Minibinder design against a Bacteroidales winged helix-turn-helix protein

The target is a winged helix-turn-helix domain-containing protein from Bacteroidales, and the sequence used may be one domain of it. Its site combines a helical surface with neighboring strands and an acidic loop. All structures and outcomes here are computed, and none comes from a measurement.

Target sequence: MLKELINSDTKLICDTLAEKGMLTIHDLEVITGYREMYIYLALGWLSKENKINYVEKDDDLYIELNA

Starting 79-residue minibinder: SEIEKRLKQEAIEKIKKLMPRLAPEEAILFFFLDAILEYVEENDFSVDTYRAILRLLDSAEKFIKKLEKIRKIEEKINN

Modelled complex:
Amino acid sequence: MLKELINSDTKLICDTLAEKGMLTIHDLEVITGYREMYIYLALGWLSKENKINYVEKDDDLYIELNA
Amino acid sequence: SEIEKRLKQEAIEKIKKLMPRLAPEEAILFFFLDAILEYVEENDFSVDTYRAILRLLDSAEKFIKKLEKIRKIEEKINN
Repeated sequence: MLKELINSDTKLICDTLAEKGMLTIHDLEVITGYREMYIYLALGWLSKENKINYVEKDDDLYIELNA
Repeated sequence: SEIEKRLKQEAIEKIKKLMPRLAPEEAILFFFLDAILEYVEENDFSVDTYRAILRLLDSAEKFIKKLEKIRKIEEKINN
């Protein structure tokens, strides 16, 4: 149950990145409505799974899907 | 530049100070910080990007402090 909830939330983040391209953490907060700390946890999970990369763009830190 | 070099080291040191403060049950946040650490160690950024990273780390620290307070309360209840 807890893993299913986390998987559903990480899927939304992945779907958002697939649709919009690379985004900042703030962009993810605005689009998903998730709080910053929940975004951090989701990104931690996605990082462990090698599903995302971090990229510098426009003087900020962006997140993008790994190919 | 010397400013970028200083900010890079500041970000690295901040992450390394935060990661040991996490309990084993908080491993997901550890994975997040470890990914950021690796990225910062392997790259150079603009001053503004380092400042964005440092603001992110300040937010993570506030969350870690909340986790530490919760763990202390739980320890007292379990005693």

In the starting model, binder helix 2 runs from target Leu41, Gly44 and Trp45 across to target Tyr54. The following loop meets target Glu56 and Asp59, and helix 3 passes over target Tyr40. Each mutant is made from, and compared with, the current lead, initially the starting design. Changes always refer to the binder.

The Ala60Met mutant is predicted to perform on par with the current lead. Both side chains rest against target Tyr40 from helix 3, so the longer methionine finds no new partner. Ala60 stays.

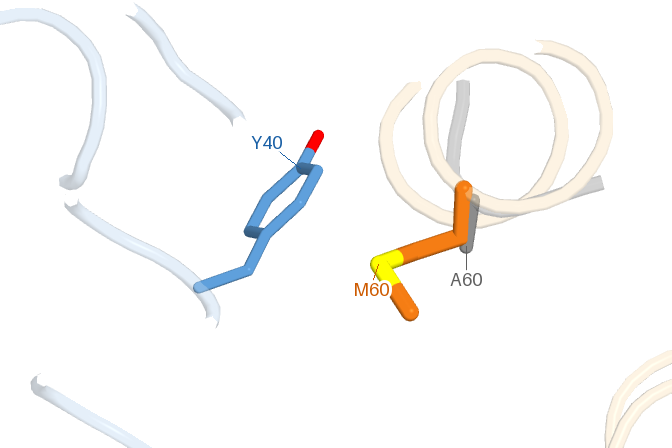
Ala60Met beside target Tyr40, with the old side chain in gray, the new one in orange and the target in blue. Throughout, dashed lines are the polar contacts of just the one model drawn; only those that persist from model to model count as bonds in the text.

Leu56Ile, as modeled, appears to enhance binding. This helix 3 position still sits against target Ile25 and Tyr40, although its backbone hydrogen bond to Tyr40 drops out, as does one from binder Tyr39 to the backbone of target Tyr54. Isoleucine's branching may fit this hydrophobic patch better, but the contacts alone do not explain the gain. This mutant becomes the current lead.

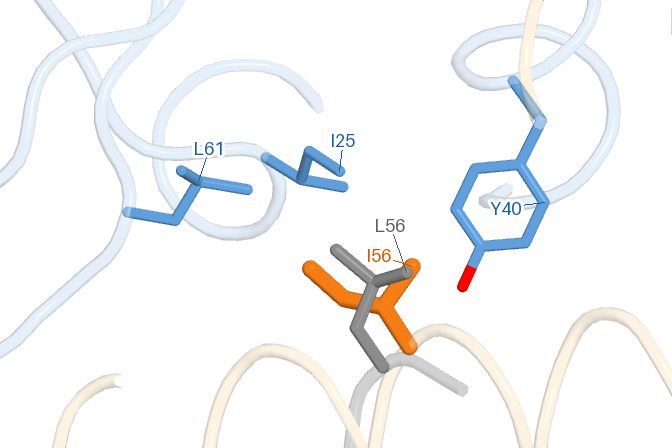
Leu56Ile with target Ile25, Tyr40 and Leu61.

Following Glu74Phe, the binder is expected to bind far less tightly. Glu74, late in helix 3, has no steady target contact, yet the mutant cannot be placed reliably on the target. A large hydrophobic ring at a probably exposed position may disturb the binder itself.

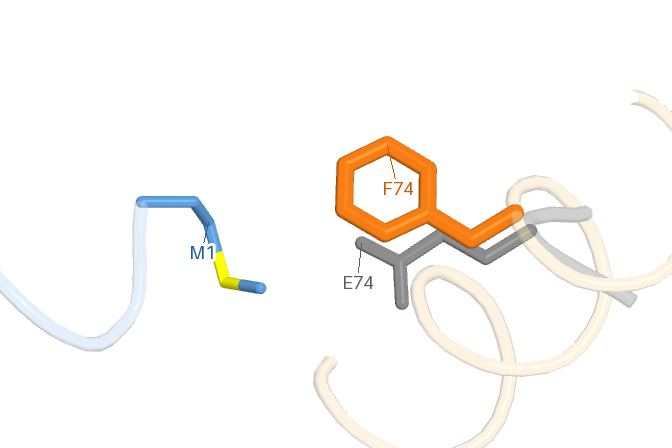
Overlay of Glu74Phe with target Met1.

Owing to Phe32Tyr, the modeled complex weakens sharply. Phe32 on helix 2 nestles among target Ile25, Tyr40 and Leu43, whereas the mutant has no dependable binding arrangement. The added hydroxyl is probably costly to bury in this nonpolar patch.

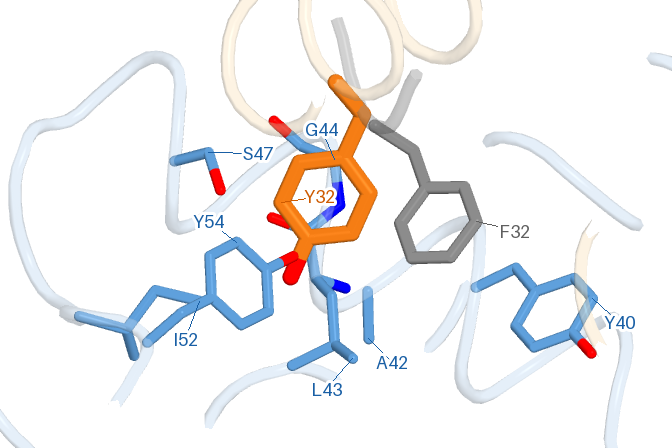
Overlay of Phe32Tyr with target residues including Tyr40, Leu43 and Tyr54.

Introduce Leu29Val and the prediction is a steep decline in binding. Leu29 on helix 2 only grazes target Tyr40 and Leu41, and valine similarly grazes target Leu2 and Leu41. Such light contacts explain little, so leucine may instead support the binder's own packing or helix.

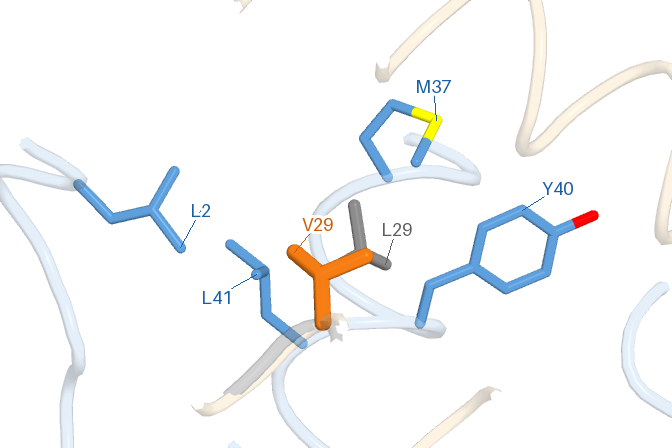
Leu29Val with target Leu2, Met37, Tyr40 and Leu41.

The Phe31Arg mutant is predicted to perform worse than the current lead. On helix 2, the Phe31 ring covers target Gly44 and Lys48, while arginine keeps only Gly44. A ring likely suits the flat surface over glycine and the lysine's hydrocarbon stem better than a positive side chain does.

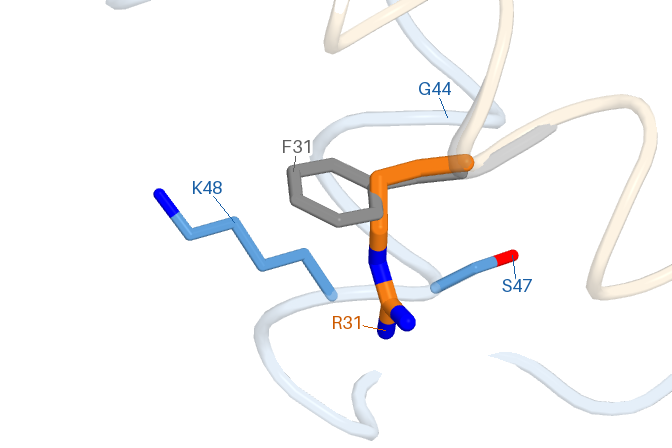
Phe31Arg with target Gly44, Ser47 and Lys48.

Ala35Trp, as modeled, appears to impair binding severely. Alanine on helix 2 just brushes target Ser47 and Tyr54. Tryptophan presses on both, but binder Phe31 loses target Gly44, suggesting that the bulk pries neighboring contacts apart.

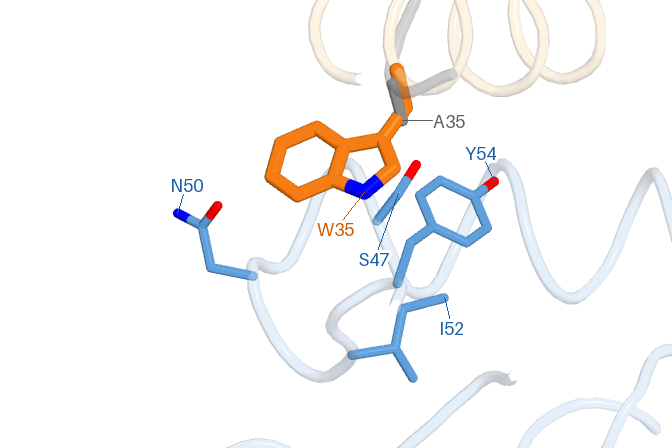
Ala35Trp with target Ser47, Asn50, Ile52 and Tyr54.

Following Ala35Tyr, the binder is expected to bind less tightly. Tyrosine lies against target Ser47 and hydrogen bonds to its backbone, but lacks alanine's light contact with target Tyr54. As with tryptophan, there seems to be too little room for a ring.

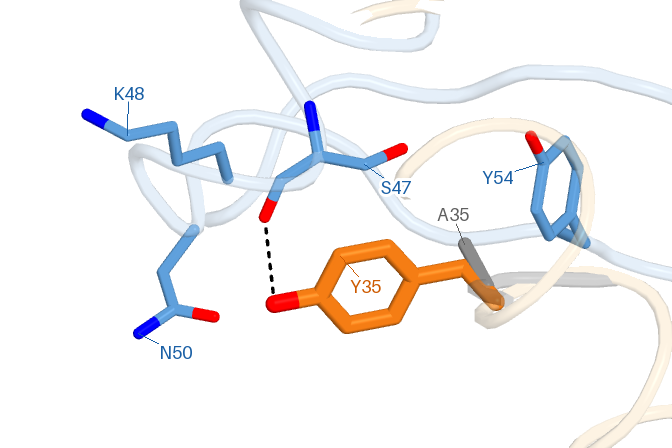
Ala35Tyr with target Ser47, Lys48, Asn50 and Tyr54.

Owing to Ile36Met, the modeled complex weakens. Either residue meets target Tyr54 from helix 2, while binder Asp48 loses its packing against target Asp59. Flexible methionine may support the tyrosine ring less firmly than isoleucine.

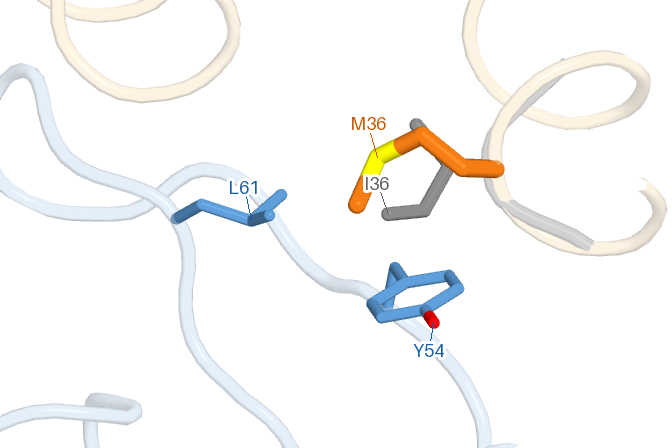
Ile36Met with target Tyr54 and Leu61.

Introduce Ile70Gln and there is no real shift in predicted binding. Neither residue at this helix 3 position contacts the target steadily, which may be why a polar side chain is tolerated. Ile70 stays.

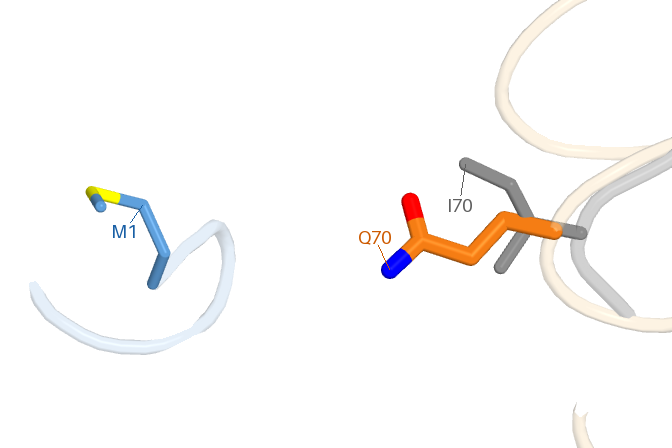
Ile70Gln with target Met1.

The Asp48Lys mutant is predicted to perform about as well as the current lead. Asp48, early in helix 3, lies against the like charge of target Asp59. Lysine keeps the contact and removes that mismatch, so the repulsion seems to cost little. The change is not kept.

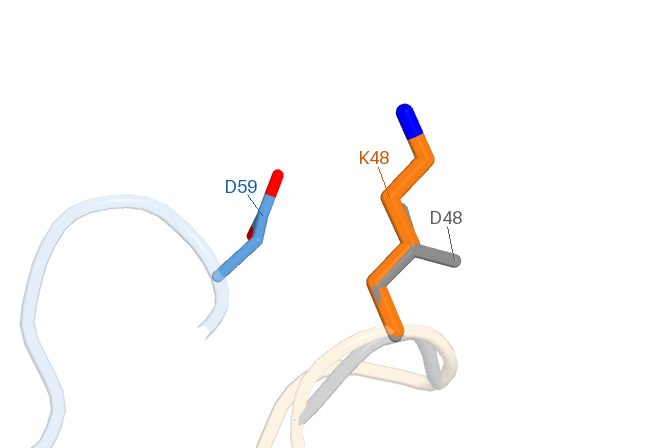
Asp48Lys with target Asp59.

Ser46Thr, as modeled, appears to leave binding unaffected. Threonine retains a hydroxyl at this loop position and repeats serine's hydrogen bonds to target Glu56 and Asp59, along with the backbone bond to Glu56. Ser46 stays.

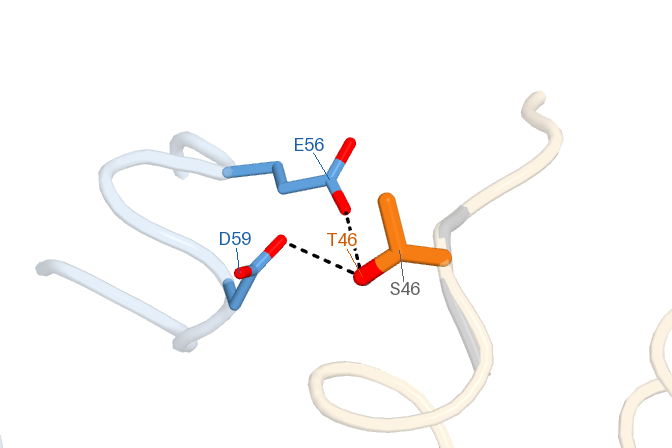
Ser46Thr with target Glu56 and Asp59.

Following Glu26Asp, the binder is expected to bind far less tightly. Neither residue, in the loop before helix 2, holds a steady target contact, but the binder shifts. Its Ile28 leaves target Gly44 and Trp45 for Met37 and Tyr38, and binder Phe31 also loses Gly44. The shorter side chain may alter how the loop positions the helix.

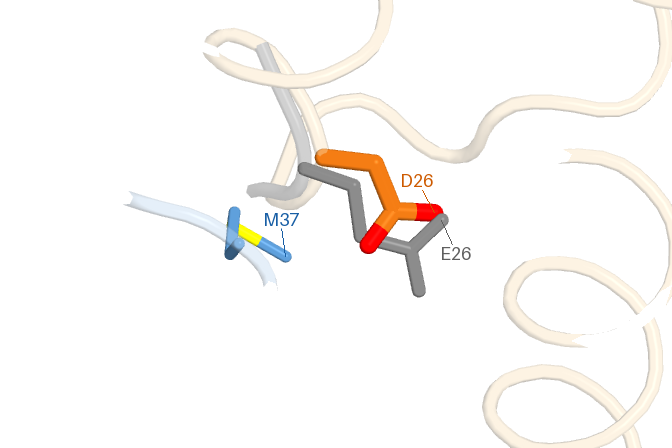
Overlay of Glu26Asp with target Met37.

Owing to Glu25Leu, the modeled complex weakens greatly. Glu25, in the same loop, only skims target Leu2, and with leucine no reliable placement emerges. That faint contact does not explain the loss, though the loop may need a polar residue here.

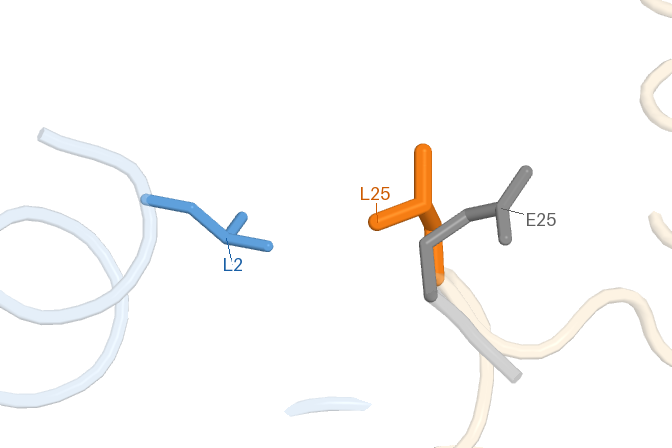
Glu25Leu with target Leu2.

Introduce Glu74Asp and predicted binding stays about level. Neither acid engages the target steadily. Set beside Glu74Phe, this suggests that polarity matters more here than exact length. Glu74 stays.

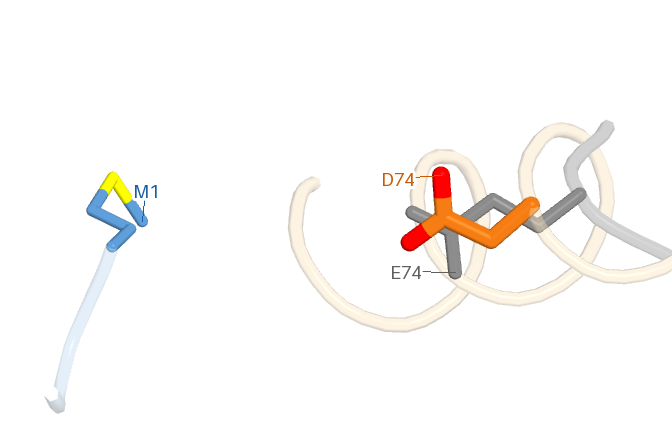
Glu74Asp with target Met1.

The Asp48Pro mutant is predicted to perform far worse than the current lead. The contact with target Asp59 disappears. Since lysine is tolerated, the likely cause is proline's constrained backbone distorting the start of helix 3, rather than the lost charge.

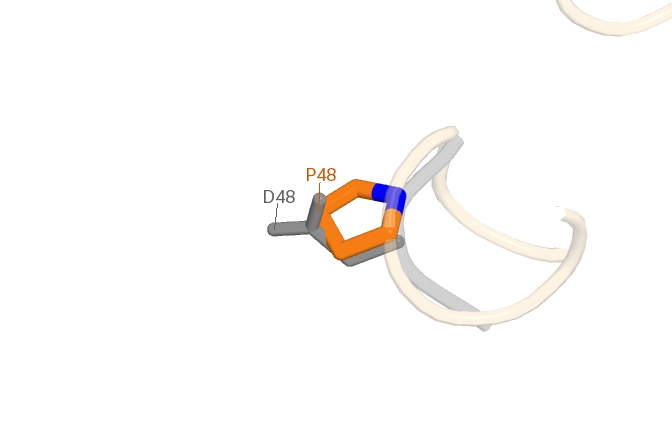
Overlay of Asp48Pro, with no target residue near enough to draw.

Ser59Tyr, as modeled, appears to impair binding. Serine on helix 3 hydrogen bonds to target Glu36 and Tyr40 and tucks against the latter. Tyrosine has a backbone bond to Tyr40, but reaches to target Ile25 and Leu61 and hydrogen bonds to target Asp60. These new contacts apparently fail to make up for serine's compact polar fit.

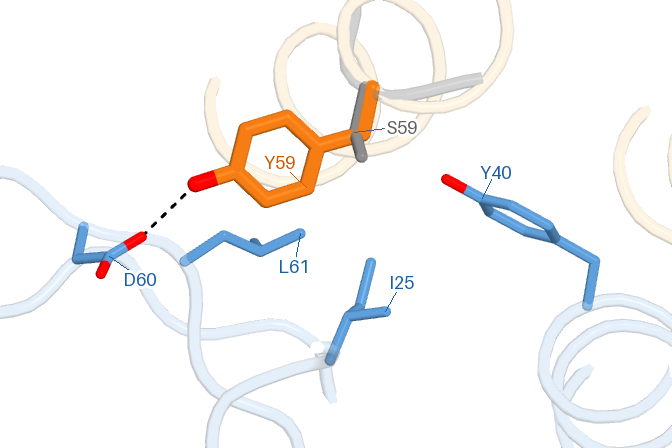
Overlay of Ser59Tyr with target Ile25, Tyr40, Asp60 and Leu61.

Following Phe31Glu, the binder is expected to bind much less tightly. Glutamate leaves target Gly44 and Lys48 for Leu2 as the binder moves. Binder Ile28 loses target Gly44 and Trp45, and binder Phe32 loses target Leu43. With both charges disfavored at position 31, the nonpolar ring seems to be what counts.

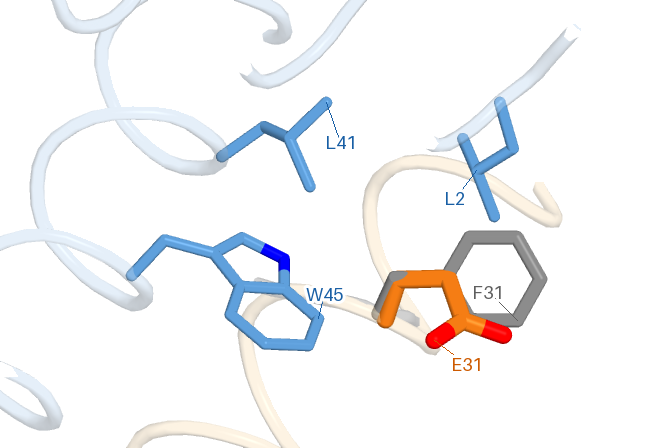
Overlay of Phe31Glu with target Leu2, Leu41 and Trp45.

Owing to Tyr39Thr, the modeled complex strengthens. Tyrosine on helix 2 contacts target Tyr54, Val55 and Leu61 and hydrogen bonds to the backbone of target Glu56. Threonine keeps only Tyr54, but binder Ala35 now settles against that ring too. The smaller side chain may let the helix sit closer. This mutant becomes the current lead.

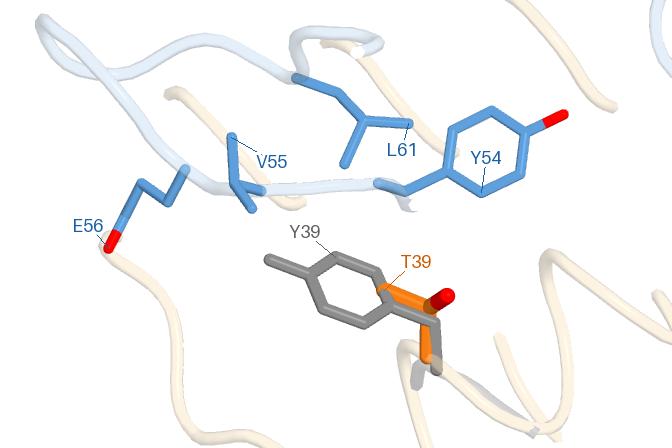
Tyr39Thr with target Tyr54, Val55, Glu56 and Leu61.

The best design overall is Tyr39Thr/Leu56Ile, which is predicted to bind far better than the start and has a confidently modeled interface.

Final sequence: SEIEKRLKQEAIEKIKKLMPRLAPEEAILFFFLDAILETVEENDFSVDTYRAILRILDSAEKFIKKLEKIRKIEEKINN

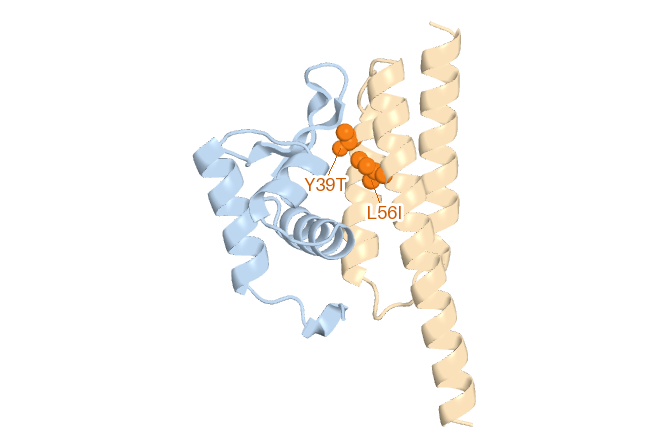
The final complex, with the target in pale blue, the binder in pale orange and the Tyr39Thr/Leu56Ile side chains as orange spheres.

The predictions favor a close-fitting hydrophobic face on binder helix 2: Ile28 on target Leu41, Gly44 and Trp45, Phe31 over target Gly44 and Lys48, and Phe32 among target Ile25, Tyr40 and Leu43. Against target Tyr54, they prefer the binder's small Ala35, branched Ile36 and compact Thr39. On helix 3, they favor Ile56 beside target Ile25 and Tyr40, and a small hydroxyl side chain at 59 for target Glu36 and Tyr40. Binder Ser46, where threonine also serves, and the untested Thr49 supply hydrogen bonds around target Glu56 and Asp59.

In the binder, the predictions disfavor charge at 31, a ring hydroxyl at 32, large rings at 35 or 59, methionine at 36 and proline at 48. They also favor keeping Glu25, Glu26, Leu29 and an acid at 74, even though these make little or no contact with the target.